# Reshaping a nanobody against a YCII-related protein

The target is a YCII-related domain-containing protein from an Actinomycetes bacterium, and the sequence used here may be just one domain of it.

Target: MVVTVVLGTYTAPEADVVAGLPAHLVFLEELLADGRLLTGGRNVPGDGSVLVLHGVEPNDALAVLAPDPYVTSGVVRYEVAGAFLPGMLAPGLAEVLGDAS

The binder is a 126-residue nanobody, numbered sequentially along its chain rather than by an antibody scheme.

Starting nanobody: QVQLVESGGGLVQPGGSLRLSCAASGSNVGDNTMGWYRQAPGKQRELVAHIFSTGSIRYADSVKGRFTISRDNAKNTVYLQMNSLKPEDTAVYYCNEKRFLRSGPDGGIIRMYDSWGQGTQVTVSS

Predicted structure:
Amino acid sequence: MVVTVVLGTYTAPEADVVAGLPAHLVFLEELLADGRLLTGGRNVPGDGSVLVLHGVEPNDALAVLAPDPYVTSGVVRYEVAGAFLPGMLAPGLAEVLGDAS
Amino acid sequence: QVQLVESGGGLVQPGGSLRLSCAASGSNVGDNTMGWYRQAPGKQRELVAHIFSTGSIRYADSVKGRFTISRDNAKNTVYLQMNSLKPEDTAVYYCNEKRFLRSGPDGGIIRMYDSWGQGTQVTVSS
């Protein structure tokens, strides 16, 4: 299945990012639970984020993320950085990229 | 620790109904993401339904309109009402709990943990 990399850019002050974080994390937990989110985090400069989606086509990624409270409140803008079919896997990643069993 | 015990499985004719129950202990069903999964022989375990701590619900496309997930926080129990059953619904049904631990600065590190029940057999056959 495809892996799609999404970049987030904060479009609001840090105080708004912090205030919105709990609701944003609830949204991310739902994506984690059904396997559409593999990982993510704040980017190294700290002015945005990176999300790594699984089984979400690059053309569908922004629609999947549209309900994110950060998006609906104007805290983040997402853009697709790219997508790939996993061809090389470190030990353990095959299980992570498999189904829930 | 967390224990999940499923019940309510059995043999039913096509078009029939069953209600599965999942009694939980060691955790609160209202605080966690609860779900039902199923596995037919020789197949991968697949999601049937989730009920999130927020109360939001997601169903697999194959069961939408026929199955209903619900929970009773006072009894610490999750239910799956299965209507209009088909032979394709034949499987072992598992209750699942997903817990999330937030840590790190700002709570931005999220770990997800699964707990599983032992399963209950559902057989849909004429």

The site is a mostly helical stretch of the target. It mixes hydrophobic Leu25, Leu32 and Ala33 with acidic Glu29, Glu30 and Asp34, and Arg36 sits in an adjoining loop. The nanobody meets it with its CDR2 and CDR3 loops.

Every complex here is a computed model, and every outcome is a prediction drawn from it, not a measurement. Each mutant is built on, and compared with, the best design so far, called the template.

## Phe52→Tyr and Ser56→Arg

This pair of CDR2 substitutions brings a large predicted gain. Phe52 rests against the target's Glu30. Tyrosine keeps that contact, extends to Asp34 and hydrogen-bonds to it. Ser56 only grazes Glu30, whereas the longer, positive arginine forms a salt bridge with it. The binder's His50 also picks up a hydrogen bond to Asp34.

Both new side chains offer partners to carboxylates, which plausibly explains the gain, though their shares cannot be separated here. This mutant becomes the template.

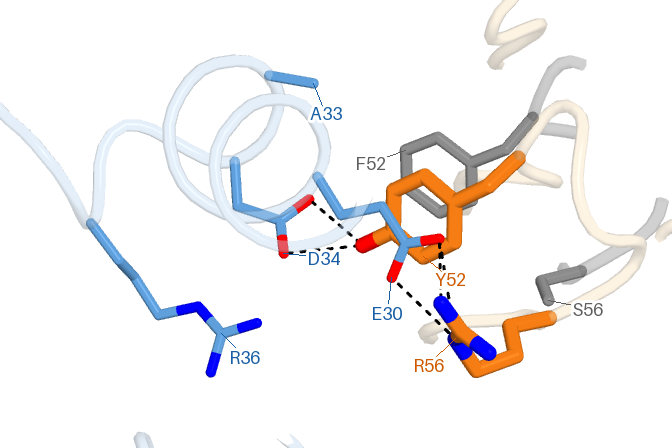
Phe52→Tyr and Ser56→Arg beside the target's Glu30, Ala33, Asp34 and Arg36, with old side chains in gray, new ones in orange and target residues in blue. These views use one predicted model apiece and draw its polar contacts as dashes; only those that persist from model to model count as bonds in the text.

## Tyr52→Trp and Arg102→Gly

The result is a large predicted loss, and the nanobody no longer settles into a reliable pose. Tryptophan is bulkier than tyrosine and lacks its hydroxyl for Asp34. In CDR3, Arg102 lies against the target's Leu25 and pairs with Glu29, and glycine has no side chain for either job. Either substitution could be responsible, and neither is kept.

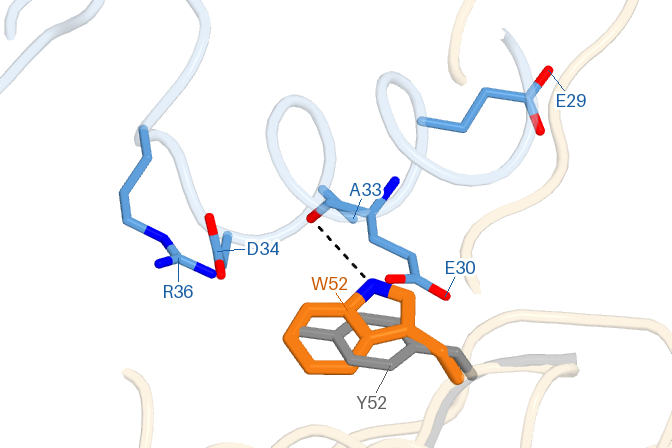
Tyr52→Trp with the target's Glu29, Glu30, Ala33, Asp34 and Arg36.

## Asn28→Ile and Tyr52→Phe

By the score, this mutant is inferior. Position 28, in CDR1, makes no lasting contact with the target as either residue. Phe52 still leans on Glu30 but loses the packing and hydrogen bond to Asp34, and His50's hydrogen bond goes too. The missing hydroxyl is the likelier cause, so the template stands.

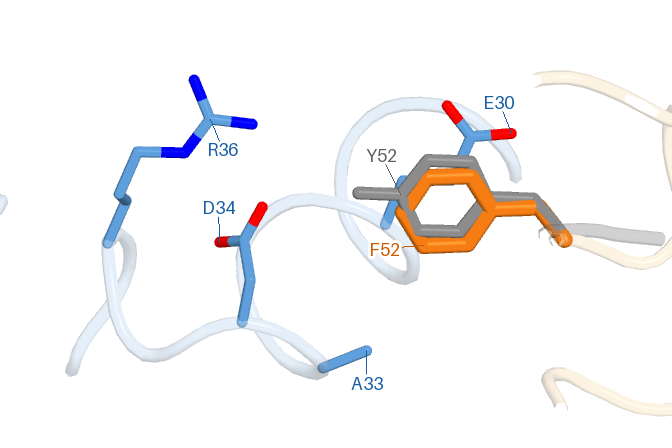
Tyr52→Phe near the target's Glu30, Ala33, Asp34 and Arg36.

## Tyr52→Lys and Phe100→Tyr

A large predicted loss follows, with no dependable placement of the binder. Lysine might seem suited to Glu30 and Asp34, but it trades a flat, rigid ring for a flexible chain. In CDR3, Phe100 covers the target's Glu29, Leu32 and Ala33, a partly hydrophobic surface where an added hydroxyl may find no partner. The two effects cannot be told apart, and the mutant is dropped.

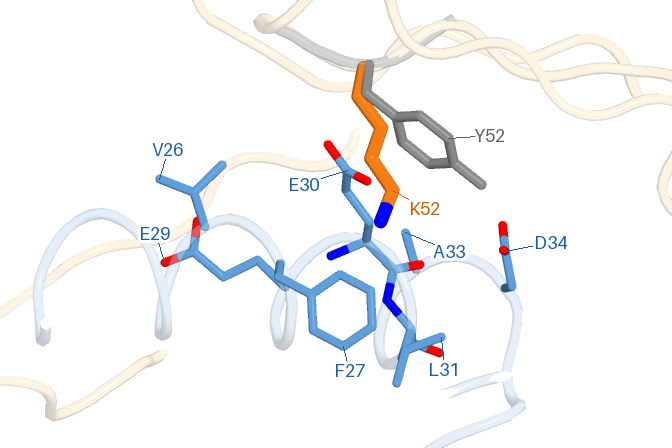
Tyr52→Lys, laid onto the template's pose, with target residues including Glu30, Ala33 and Asp34.

## Arg58→Asp and Phe100→Glu

This combination is far inferior by the score and yields no trustworthy pose. In the template, CDR2's Arg58 forms a salt bridge with the target's Asp34 and lies against Arg36, despite their like charges. Aspartate would put a negative charge by Asp34, while glutamate at 100 would replace a hydrophobic ring with another negative charge by Glu29. Repulsion is a reasonable explanation, and both are discarded.

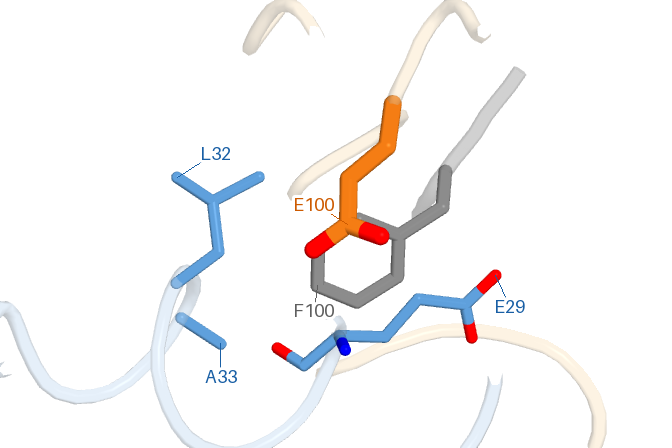
Phe100→Glu beside the target's Glu29, Leu32 and Ala33.

## Arg56→His and Ile110→Tyr

Together these give a predicted loss. His56 touches Glu30 and hydrogen-bonds to it, but the salt bridge is gone. In CDR3, Ile110 contacts the target's Leu25, Glu29 and Leu32. Tyrosine keeps the last two and adds a hydrogen bond to Glu29, but lets go of Leu25. The binder's Arg58 also gains packing on Asp34.

The new contacts apparently do not repay the loss of a charge pair and a hydrophobic contact. The template is unchanged.

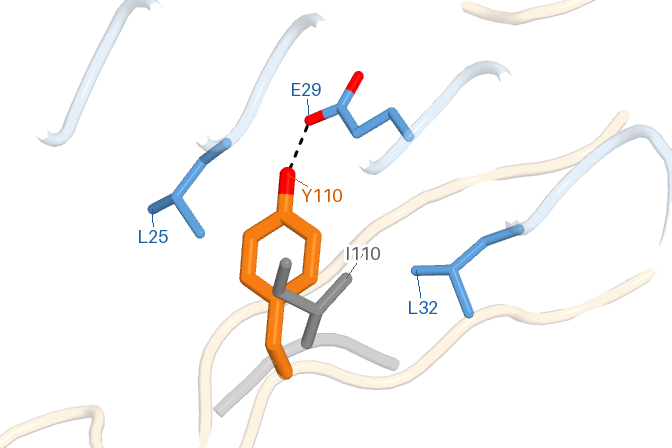
Ile110→Tyr against the target's Leu25, Glu29 and Leu32.

## Tyr52→Asn and Arg58→Tyr

The predicted loss is large, and the binder's position becomes uncertain. Both original residues engage the target's Asp34, Tyr52 by a hydrogen bond and Arg58 by a salt bridge. Asparagine can donate a hydrogen bond but is much shorter than tyrosine, and tyrosine at 58 has no positive charge. Disturbing both partners of Asp34 at once may be too costly. Neither substitution is retained.

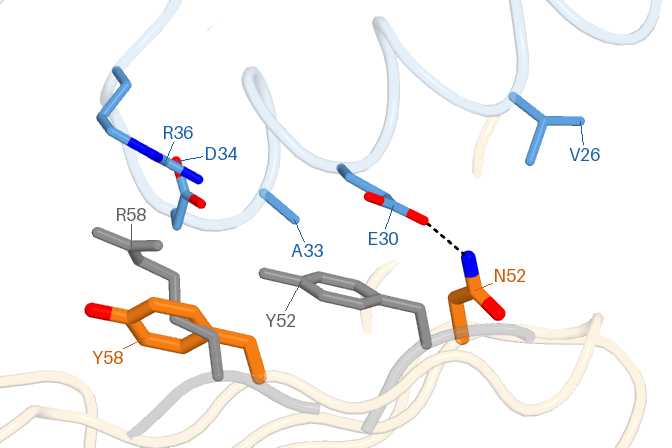
Tyr52→Asn and Arg58→Tyr with the target's Val26, Glu30, Ala33, Asp34 and Arg36.

## Arg56→Ser and Pro105→Tyr

The score rates this mutant inferior, and it is set aside. Back at 56, serine only brushes Glu30, so the salt bridge disappears. Position 105, in CDR3, has no steady hold on the target before or after. Replacing proline could alter the loop, but the contacts suggest that Arg56 contributes something of its own alongside Tyr52.

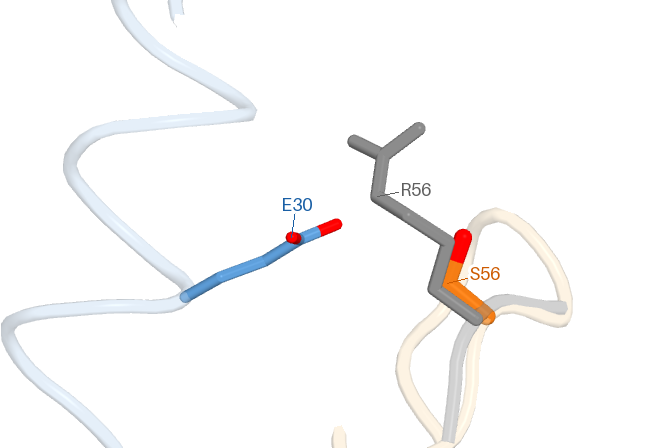
Arg56→Ser next to the target's Glu30.

## Tyr52→Asp and Asp106→Val

Here the outcome is a large predicted loss, without a credible pose. Aspartate at 52 removes the ring and brings a negative charge toward Glu30 and Asp34. In CDR3, Asp106 touches the target's Leu21, a neighbor that valine would seem to suit. Chemistry points more toward position 52, although the pair cannot prove it. The template stays.

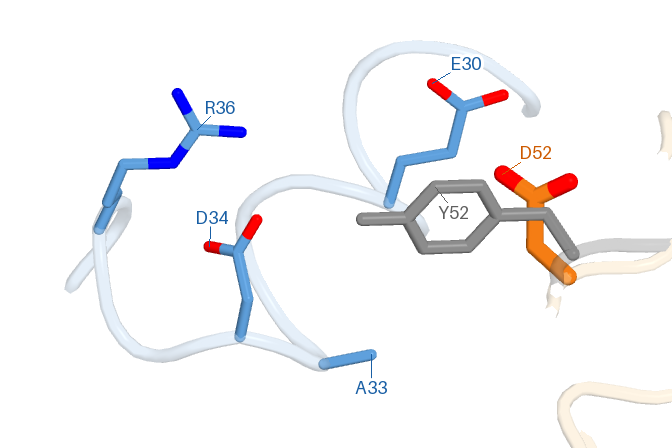
Tyr52→Asp near the target's Glu30, Ala33, Asp34 and Arg36.

## Tyr52→Phe and Met112→Leu

This mutant is far inferior by the score and is not kept. Phe52 again loses Asp34, and His50 loses its hydrogen bond to that residue. In CDR3, Met112 rests on the target's Leu32, which the shorter, branched leucine hardly reaches. The loss is larger than when Phe52 came with Ile28, suggesting that methionine's reach matters, though its substitution is not tested alone.

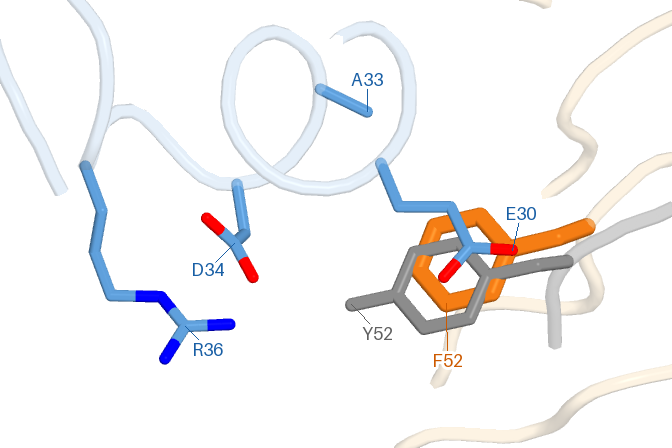
Tyr52→Phe with the target's Glu30, Ala33, Asp34 and Arg36.

## Arg58→Ile and Lys98→Arg

These substitutions produce a large predicted loss and leave no convincing pose. Isoleucine cannot reproduce Arg58's salt bridge with Asp34. Lys98, in CDR3, sits against the target's small Ala33, where arginine would keep the charge but need room for a broader tip. Crowding may therefore compound the lost charge pair. The template carries on unaltered.

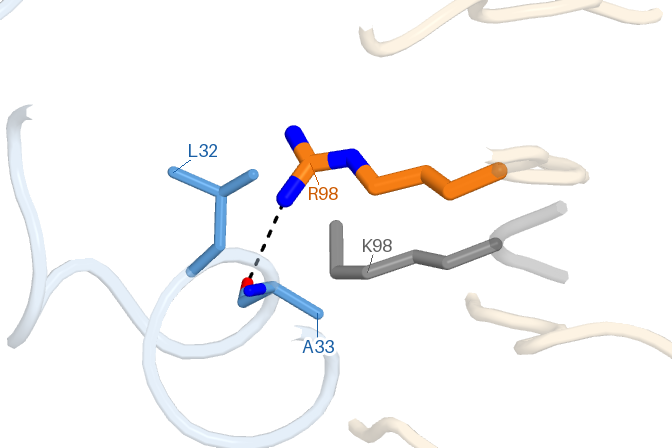
Lys98→Arg beside the target's Leu32 and Ala33.

## Arg58→Ile and Asp106→Asn

This pairing shows a predicted loss, though a pose survives. Ile58 makes only glancing contact with Asp34, and Asn106 touches the target's Val18 instead of Leu21. Elsewhere, the binder's Arg56 comes close to the like-charged Arg36, His50 stops packing on Asp34, and Ile110 leaves Leu32.

Since Ile58 can coexist with a pose, Arg98 probably contributed to the previous, larger loss. This mutant is also passed over.

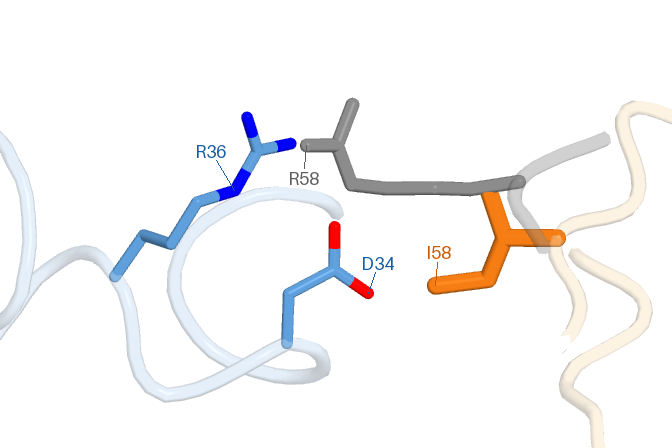
Arg58→Ile near the target's Asp34 and Arg36.

## Tyr52→Asn and Phe100→Tyr

By the score the mutant is far inferior, and its placement is again unreliable. It removes the ring that spans Glu30 and Asp34 and adds polarity to the one covering Glu29, Leu32 and Ala33. Each substitution has appeared in another large loss, but never alone, so the blame stays unresolved. Neither goes forward.

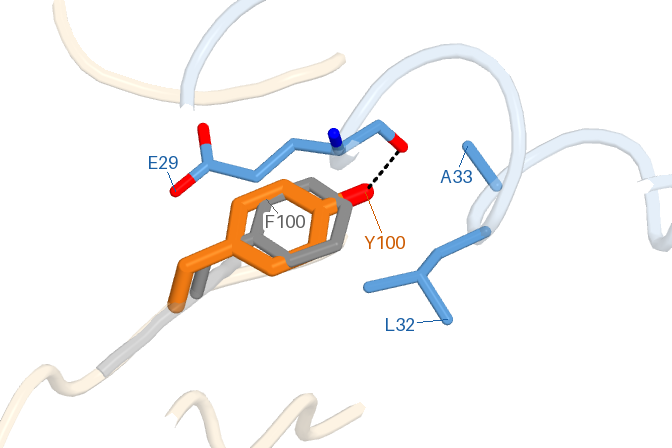
Phe100→Tyr against the target's Glu29, Leu32 and Ala33.

## Tyr52→Phe and Ile109→Thr

A predicted loss leaves the template in place. Position 109, in CDR3, has no persistent target contact as isoleucine or threonine. Phe52 keeps only Glu30, and both it and His50 lack hydrogen bonds to Asp34. The same pattern has now appeared with three different accompanying substitutions, which strengthens the case for tyrosine's hydroxyl.

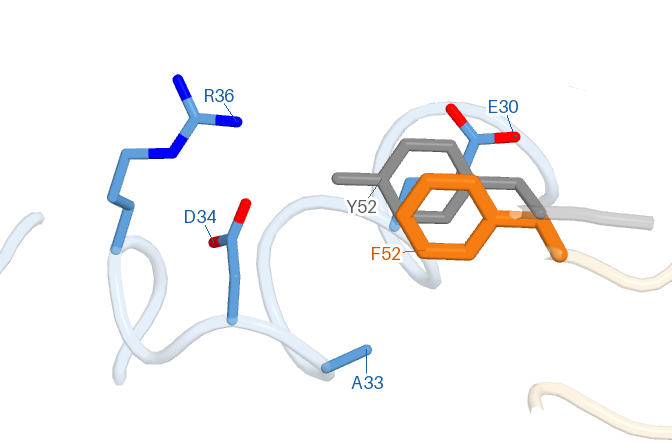
Tyr52→Phe alongside the target's Glu30, Ala33, Asp34 and Arg36.

## Arg56→Lys and Arg58→Trp

The mutant comes out inferior by the score. Lys56 preserves the salt bridge to Glu30, but Trp58 scarcely meets Asp34 and no longer rests on Arg36. Position 58 is the more likely source of the loss: its salt bridge seems worth the nearby like charge. Both arginines stay in the template.

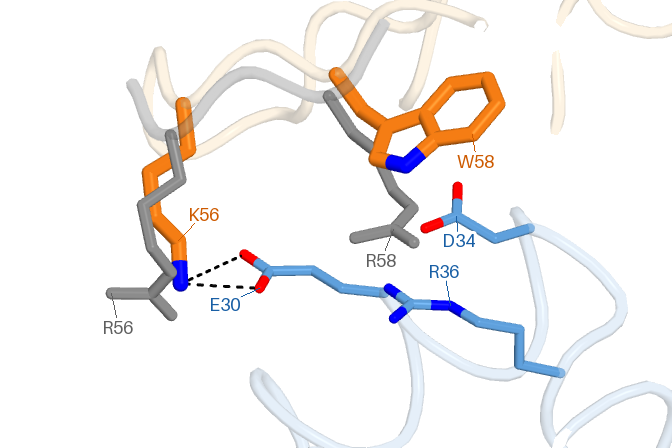
Arg56→Lys and Arg58→Trp with the target's Glu30, Asp34 and Arg36.

## His50→Met and Ile110→Val

This pair delivers a predicted gain. In CDR2, Met50 keeps histidine's packing on Ala33 and Asp34 but gives up its hydrogen bond. The smaller Val110 holds Leu25 and Glu29 while releasing Leu32. Meanwhile, the binder's Arg58 gains packing on Asp34, and Arg102 forms a hydrogen bond to the backbone of the target's Pro22.

The substituted positions themselves only lose contacts, so those changes do not explain the gain. Flexible methionine and compact valine may let their neighbors settle better. Both are carried forward.

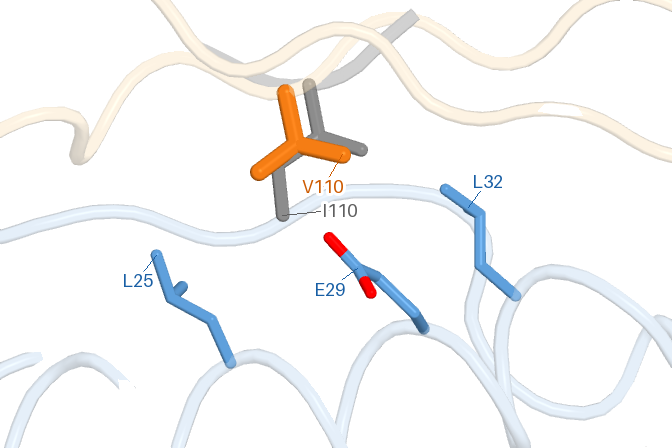
Ile110→Val beside the target's Leu25, Glu29 and Leu32.

## The resulting design

The best design overall carries His50→Met, Phe52→Tyr, Ser56→Arg and Ile110→Val.

Final nanobody: QVQLVESGGGLVQPGGSLRLSCAASGSNVGDNTMGWYRQAPGKQRELVAMIYSTGRIRYADSVKGRFTISRDNAKNTVYLQMNSLKPEDTAVYYCNEKRFLRSGPDGGIVRMYDSWGQGTQVTVSS

It represents a large predicted gain over the start, with a moderately confident interface. Its model also shows hydrogen bonds from the binder's Thr54 to Glu30, and from framework Gln44 to the backbone of the target's Asp99.

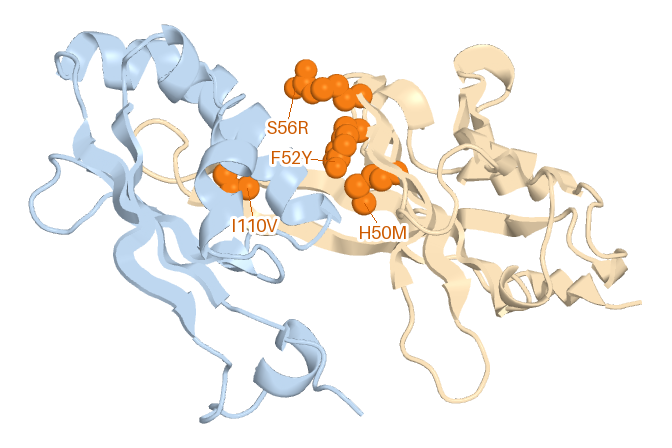
The whole final complex, with the target in pale blue, the binder in pale orange and side chains that differ from the start as orange spheres.

## What this target wants from a binder

The predictions favor positive charges and hydrogen-bond donors facing the helix's acids. Tyrosine at binder position 52 spans Glu30 and Asp34 and bonds to the latter. Arginines at 56, 58 and 102 pair with Glu30, Asp34 and Glu29 respectively. Lysine can make the bridge from 56, but appears only in an inferior mutant.

For the hydrophobic surface, the models favor Phe100 and a long Met112 over Leu32 and Ala33, with Lys98 also against Ala33. Methionine at 50 and a compact valine by Leu25 at 110 are favored as a pair.

The predictions argue against acidic side chains facing this acidic helix, replacing Tyr52, removing the arginines' charges, and making position 100 more polar or position 112 shorter. Because every substitution came with a partner, these preferences remain inferences, best supported at positions 52 and 58, where varied mutants agree.